# Reading an antibody interface on a DUF6894 protein, change by change

The surface covered by this antibody Fv combines one face of a helix with neighboring strands and loops. It offers aromatic side chains to pack against, with acidic ones scattered among them. It belongs to the target, a DUF6894 domain-containing protein from Mesorhizobium alhagi, whose sequence here may represent a single domain. All structures and binding outcomes below came from a model, and none was measured.

Target sequence: MGQRRFGAMAKYYFDVRDNDVVYPDEDGMEQSSLANVRAEAIQTLAEYVRSTLRDETRHTLRVDVHDEDSRPVLHAVMVFEVEISGPAASGYSQ

Starting design: VH: EVKLEESGGGLVQPGGSMKLSCAASGFTFSNAIMNWVRQSPEKGLEWVAEIRTKSYNYAIYYAESVKERFTILRDDSKSSVYLQMNSLRAEDTGIYYCSRDIWSRRTYGWISLDVWGAGTTVTVSS VL: DIQMTQSPTSLSASVGETVTITCRTSENVEDELTWYQQKQGKSPQVLVYNADNLADGVPSRFSGSGSGTQYSLKINSLQPEDFGTYYCQHSYYFPLTFGGGTKLEIK

The two are predicted to dock like this:
């Protein structure tokens, strides 16, 4: 394993998919390492959930990361679901 | 390039009905959460209704003042959102705008009502 | 519902001056606060979103700040085209609510 470069930046694109809806990353983001790319993908999912998902709908969320040559780098997936149980249900279960 | 264009406003009697339309262009309509907002001199800007994307199963929310009288609808194949208004009252008078929410990768959040149409005027009067 | 209180209700200022408009919210809105400019006879246009992010195409003399229940819009070096009414709005939970507006008149 050769010496790791420090401070070198490359541009990555973080596309968000929420079930059938896709939000392409048109601008991209400079990152200095694969570890930072991974951390950014995870942060993107977490913030999307925090700012967006306040309902009962099941969401399969995915961030697909690619580089400037459109080569896949990594992806992260999260499934989010809230289910109301018992007498409070809207009549869909129980 | 992003454009929203409302239509269908006009004069209507109390208790009457009216349907507003909003045609969108210049963006991927199916990615946007769509809203209706109205404005009057007496009440200022007042949010009316929201319809979310397919990822939310098209979830719908209404202001309490219009709940059970108004119905928001969207048709992604026509890039359009609608507002069916029934049992209209004088206090429903105003300019009705459609507007979108869009996800911003840069700020990790939704931009609320980032683009508005020019509006269509609804007058409820005897 | 979250009450949105803008101050001042109106103000007059000269070209080249700096003005600040404030928006007080009855609850923490977690920076989900948007500023709009509305010119006479036109629809609102976004200036600042998520408390402090300048919208594309908006001059850098506009800036937003604040957190929690207190937010401000600052306009440096006022220009003749800045007259109009300014609104704050939150999107933290339903219903979305707007401030009562601040009318800015240029002397």
């Amino acid at each position: 394993m050769g010496q790791r470069r420090f401070g070198a930046m490359a541009k990555y694109y973080f596309d968000v998919r929420d079930n059938d809806v896709v939000y392409p990353d048109e601008d991209g983001m400079e990152q200095s390492s694969l570890a930072n790319v991974r951390a950014e993908a995870i942060q993107t999912l977490a913030e999307y959930v925090r700012s967006t998902l306040r309902d009962e709908t099941r969401h399969t969320l995915r961030v697909d990361v690619h580089d400037e040559d459109s080569r896949p780098v990594l992806h992260a997936v999260m499934v989010f679901e809230v289910e109301i149980s018992g007498p409070a249900a809207s009549g869909y279960s129980q | 390039e992003v454009k929203l264009e409302e239509s269908g406003g006009g004069l209507v009697q109390p208790g009457g009905s009216m349907k507003l339309s909003c045609a969108a262009s210049g963006f991927t309509f199916s990615n946007a959460i769509m809203n209706w907002v109205r404005q009057s001199p007496e009440k200022g800007l007042e949010w009316v209704a929201e319809i979310r994307t397919k990822s939310y199963n098209y979830a719908i929310y209404y202001a309490e003042s219009v709940k059970e009288r108004f119905t928001i609808l969207r048709d992604d194949s026509k890039s359009s959102v609608y507002l069916q208004m029934n049992s209209l009252r004088a206090e429903d008078t105003g300019i009705y705008y459609c507007s979108r929410d869009i996800w911003s990768r840069r700020t990790y959040g939704w931009i609320s009502l980032d683009v508005w149409g020019a509006g269509t005027t609804v007058t409820v009067s005897s | 519902d979250i009450q949105m209180t803008q101050s001042p209700t109106s103000l007059s200022a000269s070209v080249g001056e700096t003005v600040t408009i404030t928006c007080r919210t009855s609850e923490n809105v977690e920076d989900e606060l948007t500023w709009y400019q509305q010119k006479q006879g036109k629809s609102p246009q976004v200036l600042v979103y998520n408390a402090d992010n300048l919208a594309d195409g908006v001059p850098s003399r506009f800036s937003g700040s604040g957190s929690g229940t207190q937010y401000s819009l600052k306009i440096n070096s006022l220009q003749p085209e800045d007259f109009g009414t300014y609104y704050c709005q939150h999107s933290y939970y339903f219903p979305l609510t707007f401030g009562g507006g601040t009318k800015l008149e240029i002397k």

Binder residues are marked VH or VL and numbered sequentially along each chain, not by an antibody numbering scheme. Residues without a chain label belong to the target.

## 1. VH Trp103Phe

VH Trp103, in CDR-H3, rested against Tyr23 and Tyr48. Replacing it with phenylalanine brought a large predicted loss, and the starting design was kept. The mutant could not be placed reliably on the target. Phenylalanine is aromatic too, but its smaller ring probably could not cover both tyrosines as the indole did.

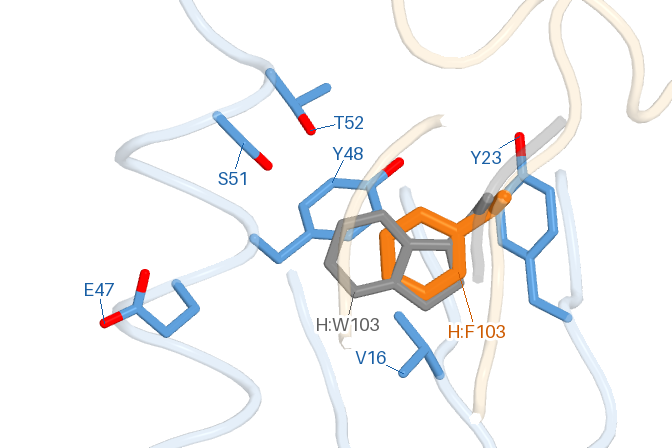
VH Trp103Phe, overlaid on the earlier pose near Tyr23 and Tyr48, with the old side chain gray, the new one orange and target residues blue. Dashes in these pictures mark polar contacts in a single prediction; the text counts only contacts that most of the models share.

## 2. VH Tyr56Leu

In CDR-H2, VH Tyr56 lay against Asp55 and His59 and hydrogen-bonded to the Thr52 backbone, while its own backbone bonded to Thr57. Leucine came out ahead in the prediction, making this the best design so far.

The leucine packed against Thr52. Around it, VH Thr53 and VH Ser55 gained hydrogen bonds to Tyr23, and VH Asn57 gained one to Asp55. VH Asn31 gave up its Val21 contact and its backbone bond to Tyr23, and VH Lys54 stopped packing on Asp20. A smaller, still flexible side chain may have let the loop settle into better polar contacts.

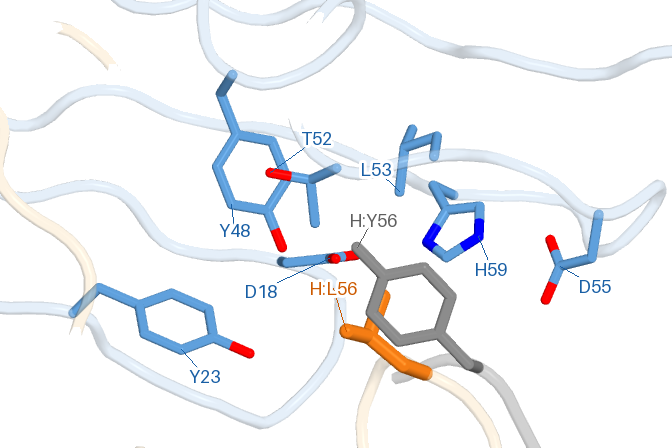
VH Tyr56Leu with Thr52, Asp55 and His59.

## 3. VH Thr28Tyr

VH Thr28, in CDR-H1, had no consistent contact with the target. With tyrosine there, the prediction stayed about level, and the change was not kept. The ring reached Pro24, and contacts appeared elsewhere with Asp20, Arg50 and Ser51, but VH Thr53 and VH Ser55 lost their bonds to Tyr23. These shifts may have cancelled out.

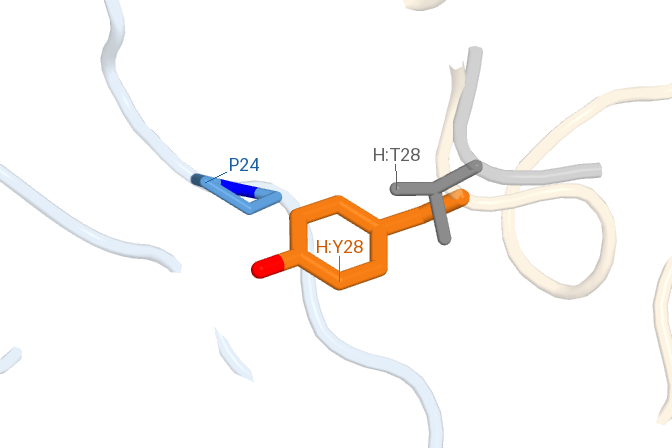
VH Thr28Tyr beside Pro24.

## 4. VH Tyr108Gln

VH Tyr108 of CDR-H3 lay along the target helix, touching Glu40, Gln43 and Glu47 and hydrogen-bonding to Glu40. The glutamine mutant fell far behind in the prediction and was dropped. Its position on the target was uncertain. Glutamine can form hydrogen bonds, so the missing ingredient was probably the broad, rigid ring spanning successive helical turns.

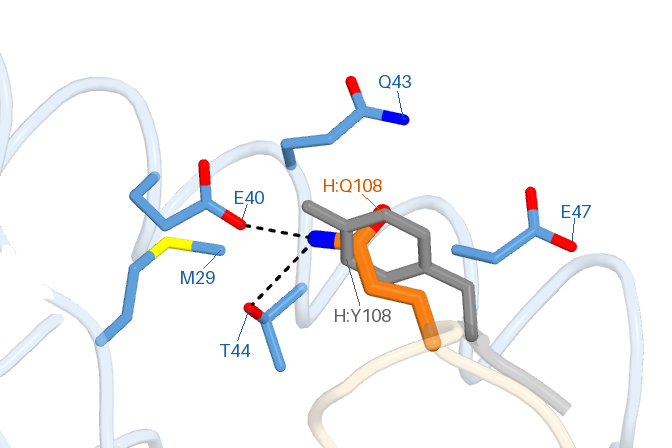
VH Tyr108Gln with Glu40, Gln43, Thr44 and Glu47.

## 5. VH Ser55Tyr

VH Ser55, in CDR-H2, sat against Asp18 and Val21 and made hydrogen bonds to Asp18 and Tyr23. Tyrosine produced a large predicted loss and was rejected. No dependable complex emerged. Although tyrosine retains a hydroxyl, it holds it much farther from the backbone, and its ring likely did not fit this close-packed spot.

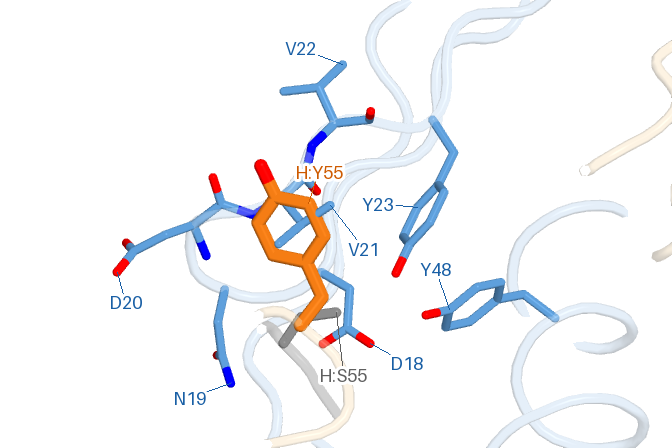
VH Ser55Tyr, overlaid on the earlier pose near Asp18, Val21 and Tyr23.

## 6. VH Arg105Tyr

VH Arg105, in CDR-H3, formed salt bridges with Asp25 and Glu40, bonded to the Gly28 backbone, and packed against Phe14, Asp25, Met29 and Thr44. Tyrosine came out far behind in the prediction, leaving the best design so far unchanged. The model found no convincing placement. A neutral ring presumably could not replace a positive charge held between two carboxylates.

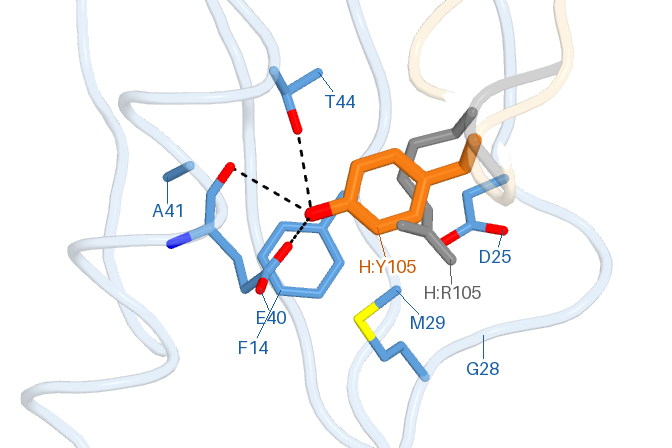
VH Arg105Tyr with Phe14, Asp25, Gly28 and Glu40.

## 7. VH Leu56Pro

VH Leu56, introduced in mutant 2, packed against Thr52. Proline gave a predicted loss, so leucine stayed.

The proline touched Asp55, Thr57 and His59 instead, and VH Ser55 found bonds to Asn19 and the Asp18 backbone, while VH Trp110 touched Ser51. However, the hydrogen bonds gained with leucine, to Tyr23 and Asp55, all disappeared. Proline restricts the backbone and may have forced a less suitable loop shape. Reducing size at this position was apparently not enough.

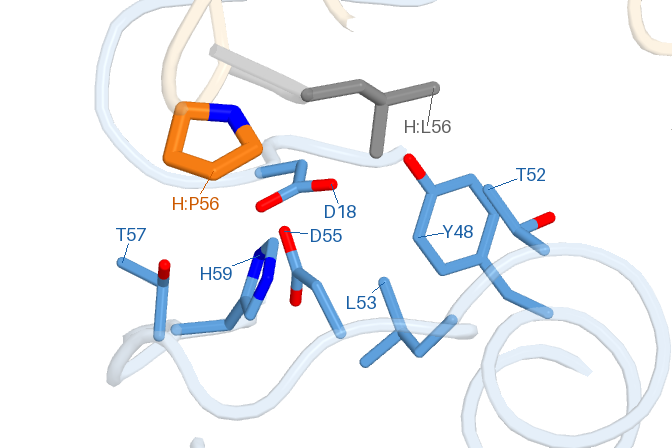
VH Leu56Pro with Thr52, Asp55, Thr57 and His59.

## 8. VH Lys54Arg + VH Trp110Phe

VH Lys54 of CDR-H2 made a salt bridge with Asp20. VH Trp110 of CDR-H3 packed against Tyr23 and Thr52 and hydrogen-bonded to Thr52. Together the changes caused a large predicted loss, and neither was kept.

The binding arrangement was left unresolved. Arginine preserves the positive charge, whereas phenylalanine removes both ring area and a hydrogen-bond donor. That makes the tryptophan change a plausible suspect, but this mutant could not separate the two.

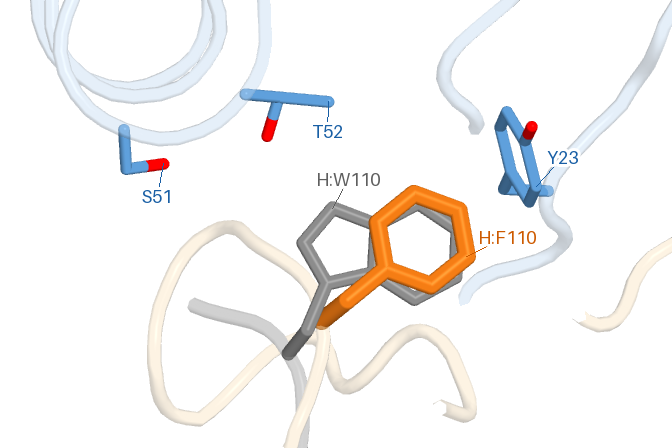
VH Trp110Phe with Tyr23, Ser51 and Thr52.

## 9. VH Ser55Ala + VH Gly109Tyr

VH Ser55 bonded to Asp18 and Tyr23, while VH Gly109 in CDR-H3 only grazed Ser51. The pair came out behind in the prediction and was set aside.

Alanine still touched Asp18 and Val21 but lacked the serine's hydrogen bonds, and the new tyrosine merely brushed Arg50. VH Thr53 lost its bond to Tyr23. VH Arg105 traded Gly28 and Met29 for a bond to Thr44, and VH Trp103 reached Val16 and Ser51. Either the missing hydroxyl or the loss of a flexible glycine could have been responsible.

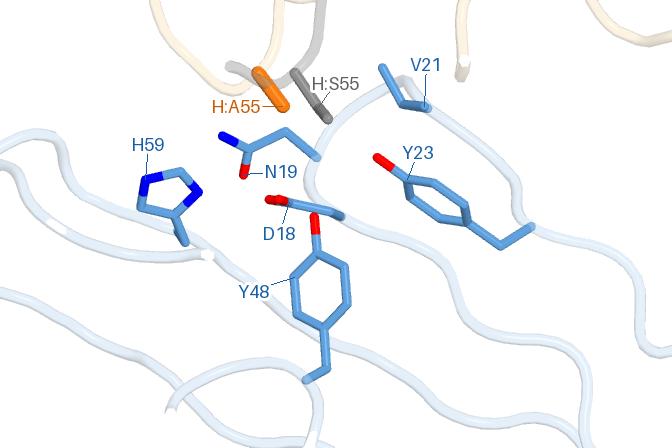
VH Ser55Ala with Asp18, Val21 and Tyr23.

## 10. VH Asn31Asp

VH Asn31, in CDR-H1, leaned on Tyr23 and hydrogen-bonded to the Val22 backbone. A large predicted loss followed the switch to aspartate, so asparagine remained. The model could not settle on a trustworthy pose. Aspartate has nearly the same shape but lacks the amide donor, which the backbone bond may have required. It also brings negative charge toward an already acidic stretch.

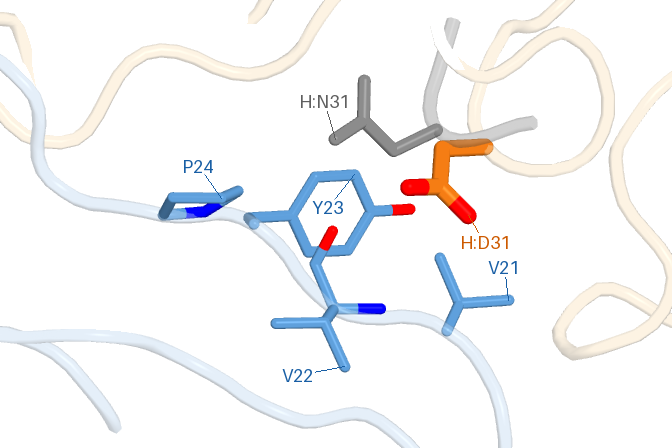
VH Asn31Asp with Val21, Val22 and Tyr23.

## 11. VH Ser30Glu

VH Ser30, next door in CDR-H1, made only glancing contact with Val21. Glutamate yielded a predicted gain and became part of the best design so far. It too scarcely touched Val21, so the contacts did not explain the gain. Compared with mutant 10, it suggested that this loop can accept negative charge at its periphery.

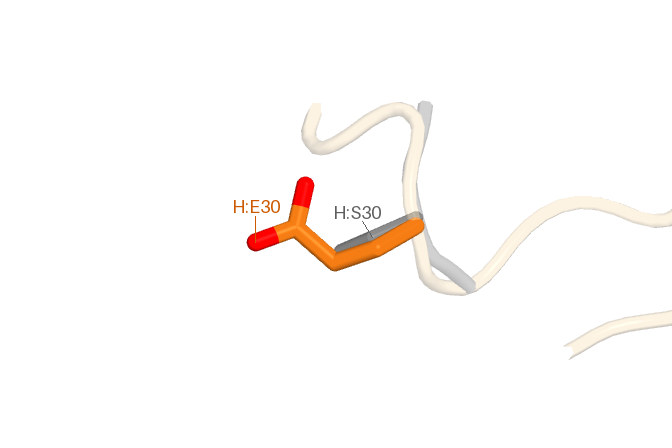
VH Ser30Glu, with no target residue close enough to be drawn.

## 12. VH Arg105Trp

VH Arg105 still bridged Asp25 and Glu40, bonded to the Gly28 backbone and touched Phe14 and Met29. The prediction put the tryptophan mutant far behind, and it was discarded. As with tyrosine, no credible pose was obtained. Both results suggested that this site needs arginine's charge and reach more than aromatic bulk.

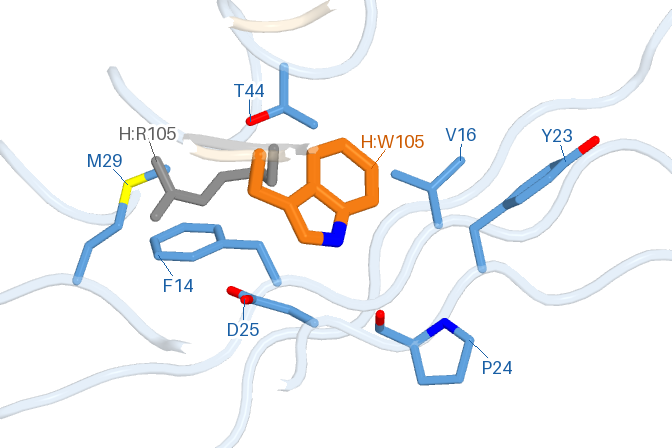
VH Arg105Trp with Phe14, Asp25 and Met29.

## 13. VH Trp110Tyr

VH Trp110 lay against Tyr23 and Thr52, with a hydrogen bond to the latter. Tyrosine led to a large predicted loss and was not adopted. Its docking was too uncertain to interpret. Tyrosine can donate a hydrogen bond, but from a different position on a smaller ring, so the indole's geometry probably mattered. This strengthened the suspicion from mutant 8 without clearing VH Lys54Arg.

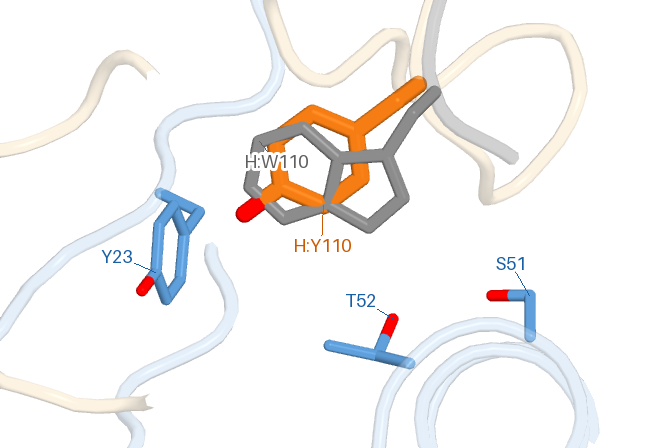
VH Trp110Tyr, overlaid on the earlier pose near Tyr23, Ser51 and Thr52.

## 14. VH Asp101Asn + VH Arg106Ser

Both positions lie in CDR-H3. VH Asp101 had no lasting target contact, and VH Arg106 only skimmed Asp27. This mutant came out ahead in the prediction, and both changes entered the best design so far.

The serine packed against Asp27 and hydrogen-bonded to it, while the asparagine remained out of steady contact. A short hydroxyl side chain may suit Asp27 better than a long, mobile arginine. The asparagine could also have affected the loop's shape, so neither change could take the credit alone.

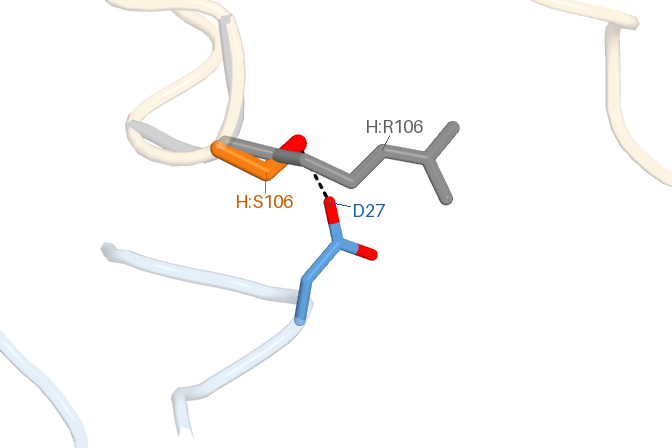
VH Arg106Ser beside Asp27.

## 15. VL Phe94Tyr

VL Phe94, in CDR-L3, did not regularly touch the target. Tyrosine left the predicted outcome essentially unchanged and was not retained. It made no steady contact either, so its added hydroxyl apparently found no partner on the target.

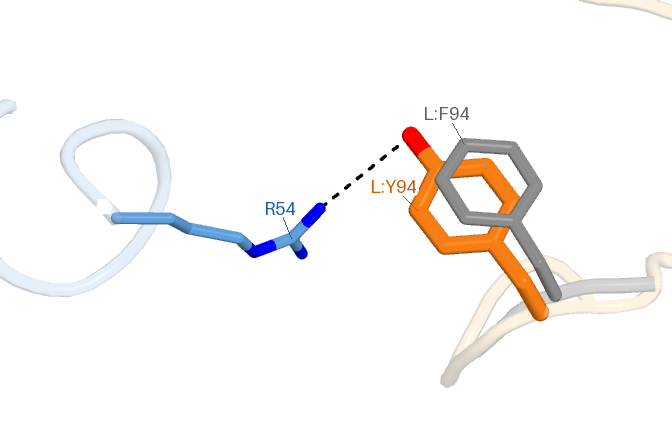
VL Phe94Tyr with Arg54.

## The resulting design

The best design overall was mutant 14, carrying VH Ser30Glu + VH Tyr56Leu + VH Asp101Asn + VH Arg106Ser. It came out far ahead of the starting design in the prediction, with a confidently modelled interface carried by VH.

Final design: VH: EVKLEESGGGLVQPGGSMKLSCAASGFTFENAIMNWVRQSPEKGLEWVAEIRTKSLNYAIYYAESVKERFTILRDDSKSSVYLQMNSLRAEDTGIYYCSRNIWSRSTYGWISLDVWGAGTTVTVSS VL: DIQMTQSPTSLSASVGETVTITCRTSENVEDELTWYQQKQGKSPQVLVYNADNLADGVPSRFSGSGSGTQYSLKINSLQPEDFGTYYCQHSYYFPLTFGGGTKLEIK

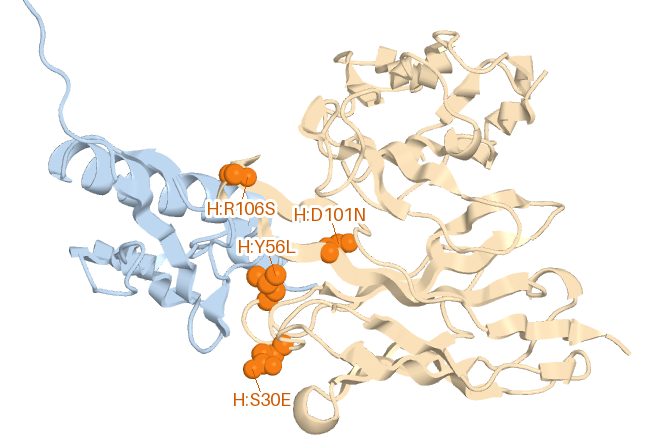
The whole final complex, with the target pale blue, the binder pale orange and side chains that differ from the start shown as orange spheres.

## What this target wants from a binder

The predictions favor large aromatics in CDR-H3: VH Trp103 against Tyr23 and Tyr48, VH Trp110 against Tyr23 and Thr52, and VH Tyr108 along the helix at Glu40. They also favor VH Arg105 between Asp25 and Glu40.

Around these anchors, they favor compact polar residues: VH Asn31 at the Val22 backbone, and VH Ser55 at Asp18 and Tyr23. VH Leu56 suits Thr52, apparently letting its neighbors bond to Tyr23 and Asp55. VH Lys54 pairs with Asp20, though it was never changed alone. VH Ser106 at Asp27 was favored only in combination with VH Asn101, and VH Glu30 was favored without an evident contact.

The predictions argue against smaller rings replacing either tryptophan, glutamine at VH 108, aromatics at VH 105, bulk at VH 55, proline at VH 56 and aspartate at VH 31. Tyrosines at the fringe, at VH 28 or VL 94, offered no predicted benefit.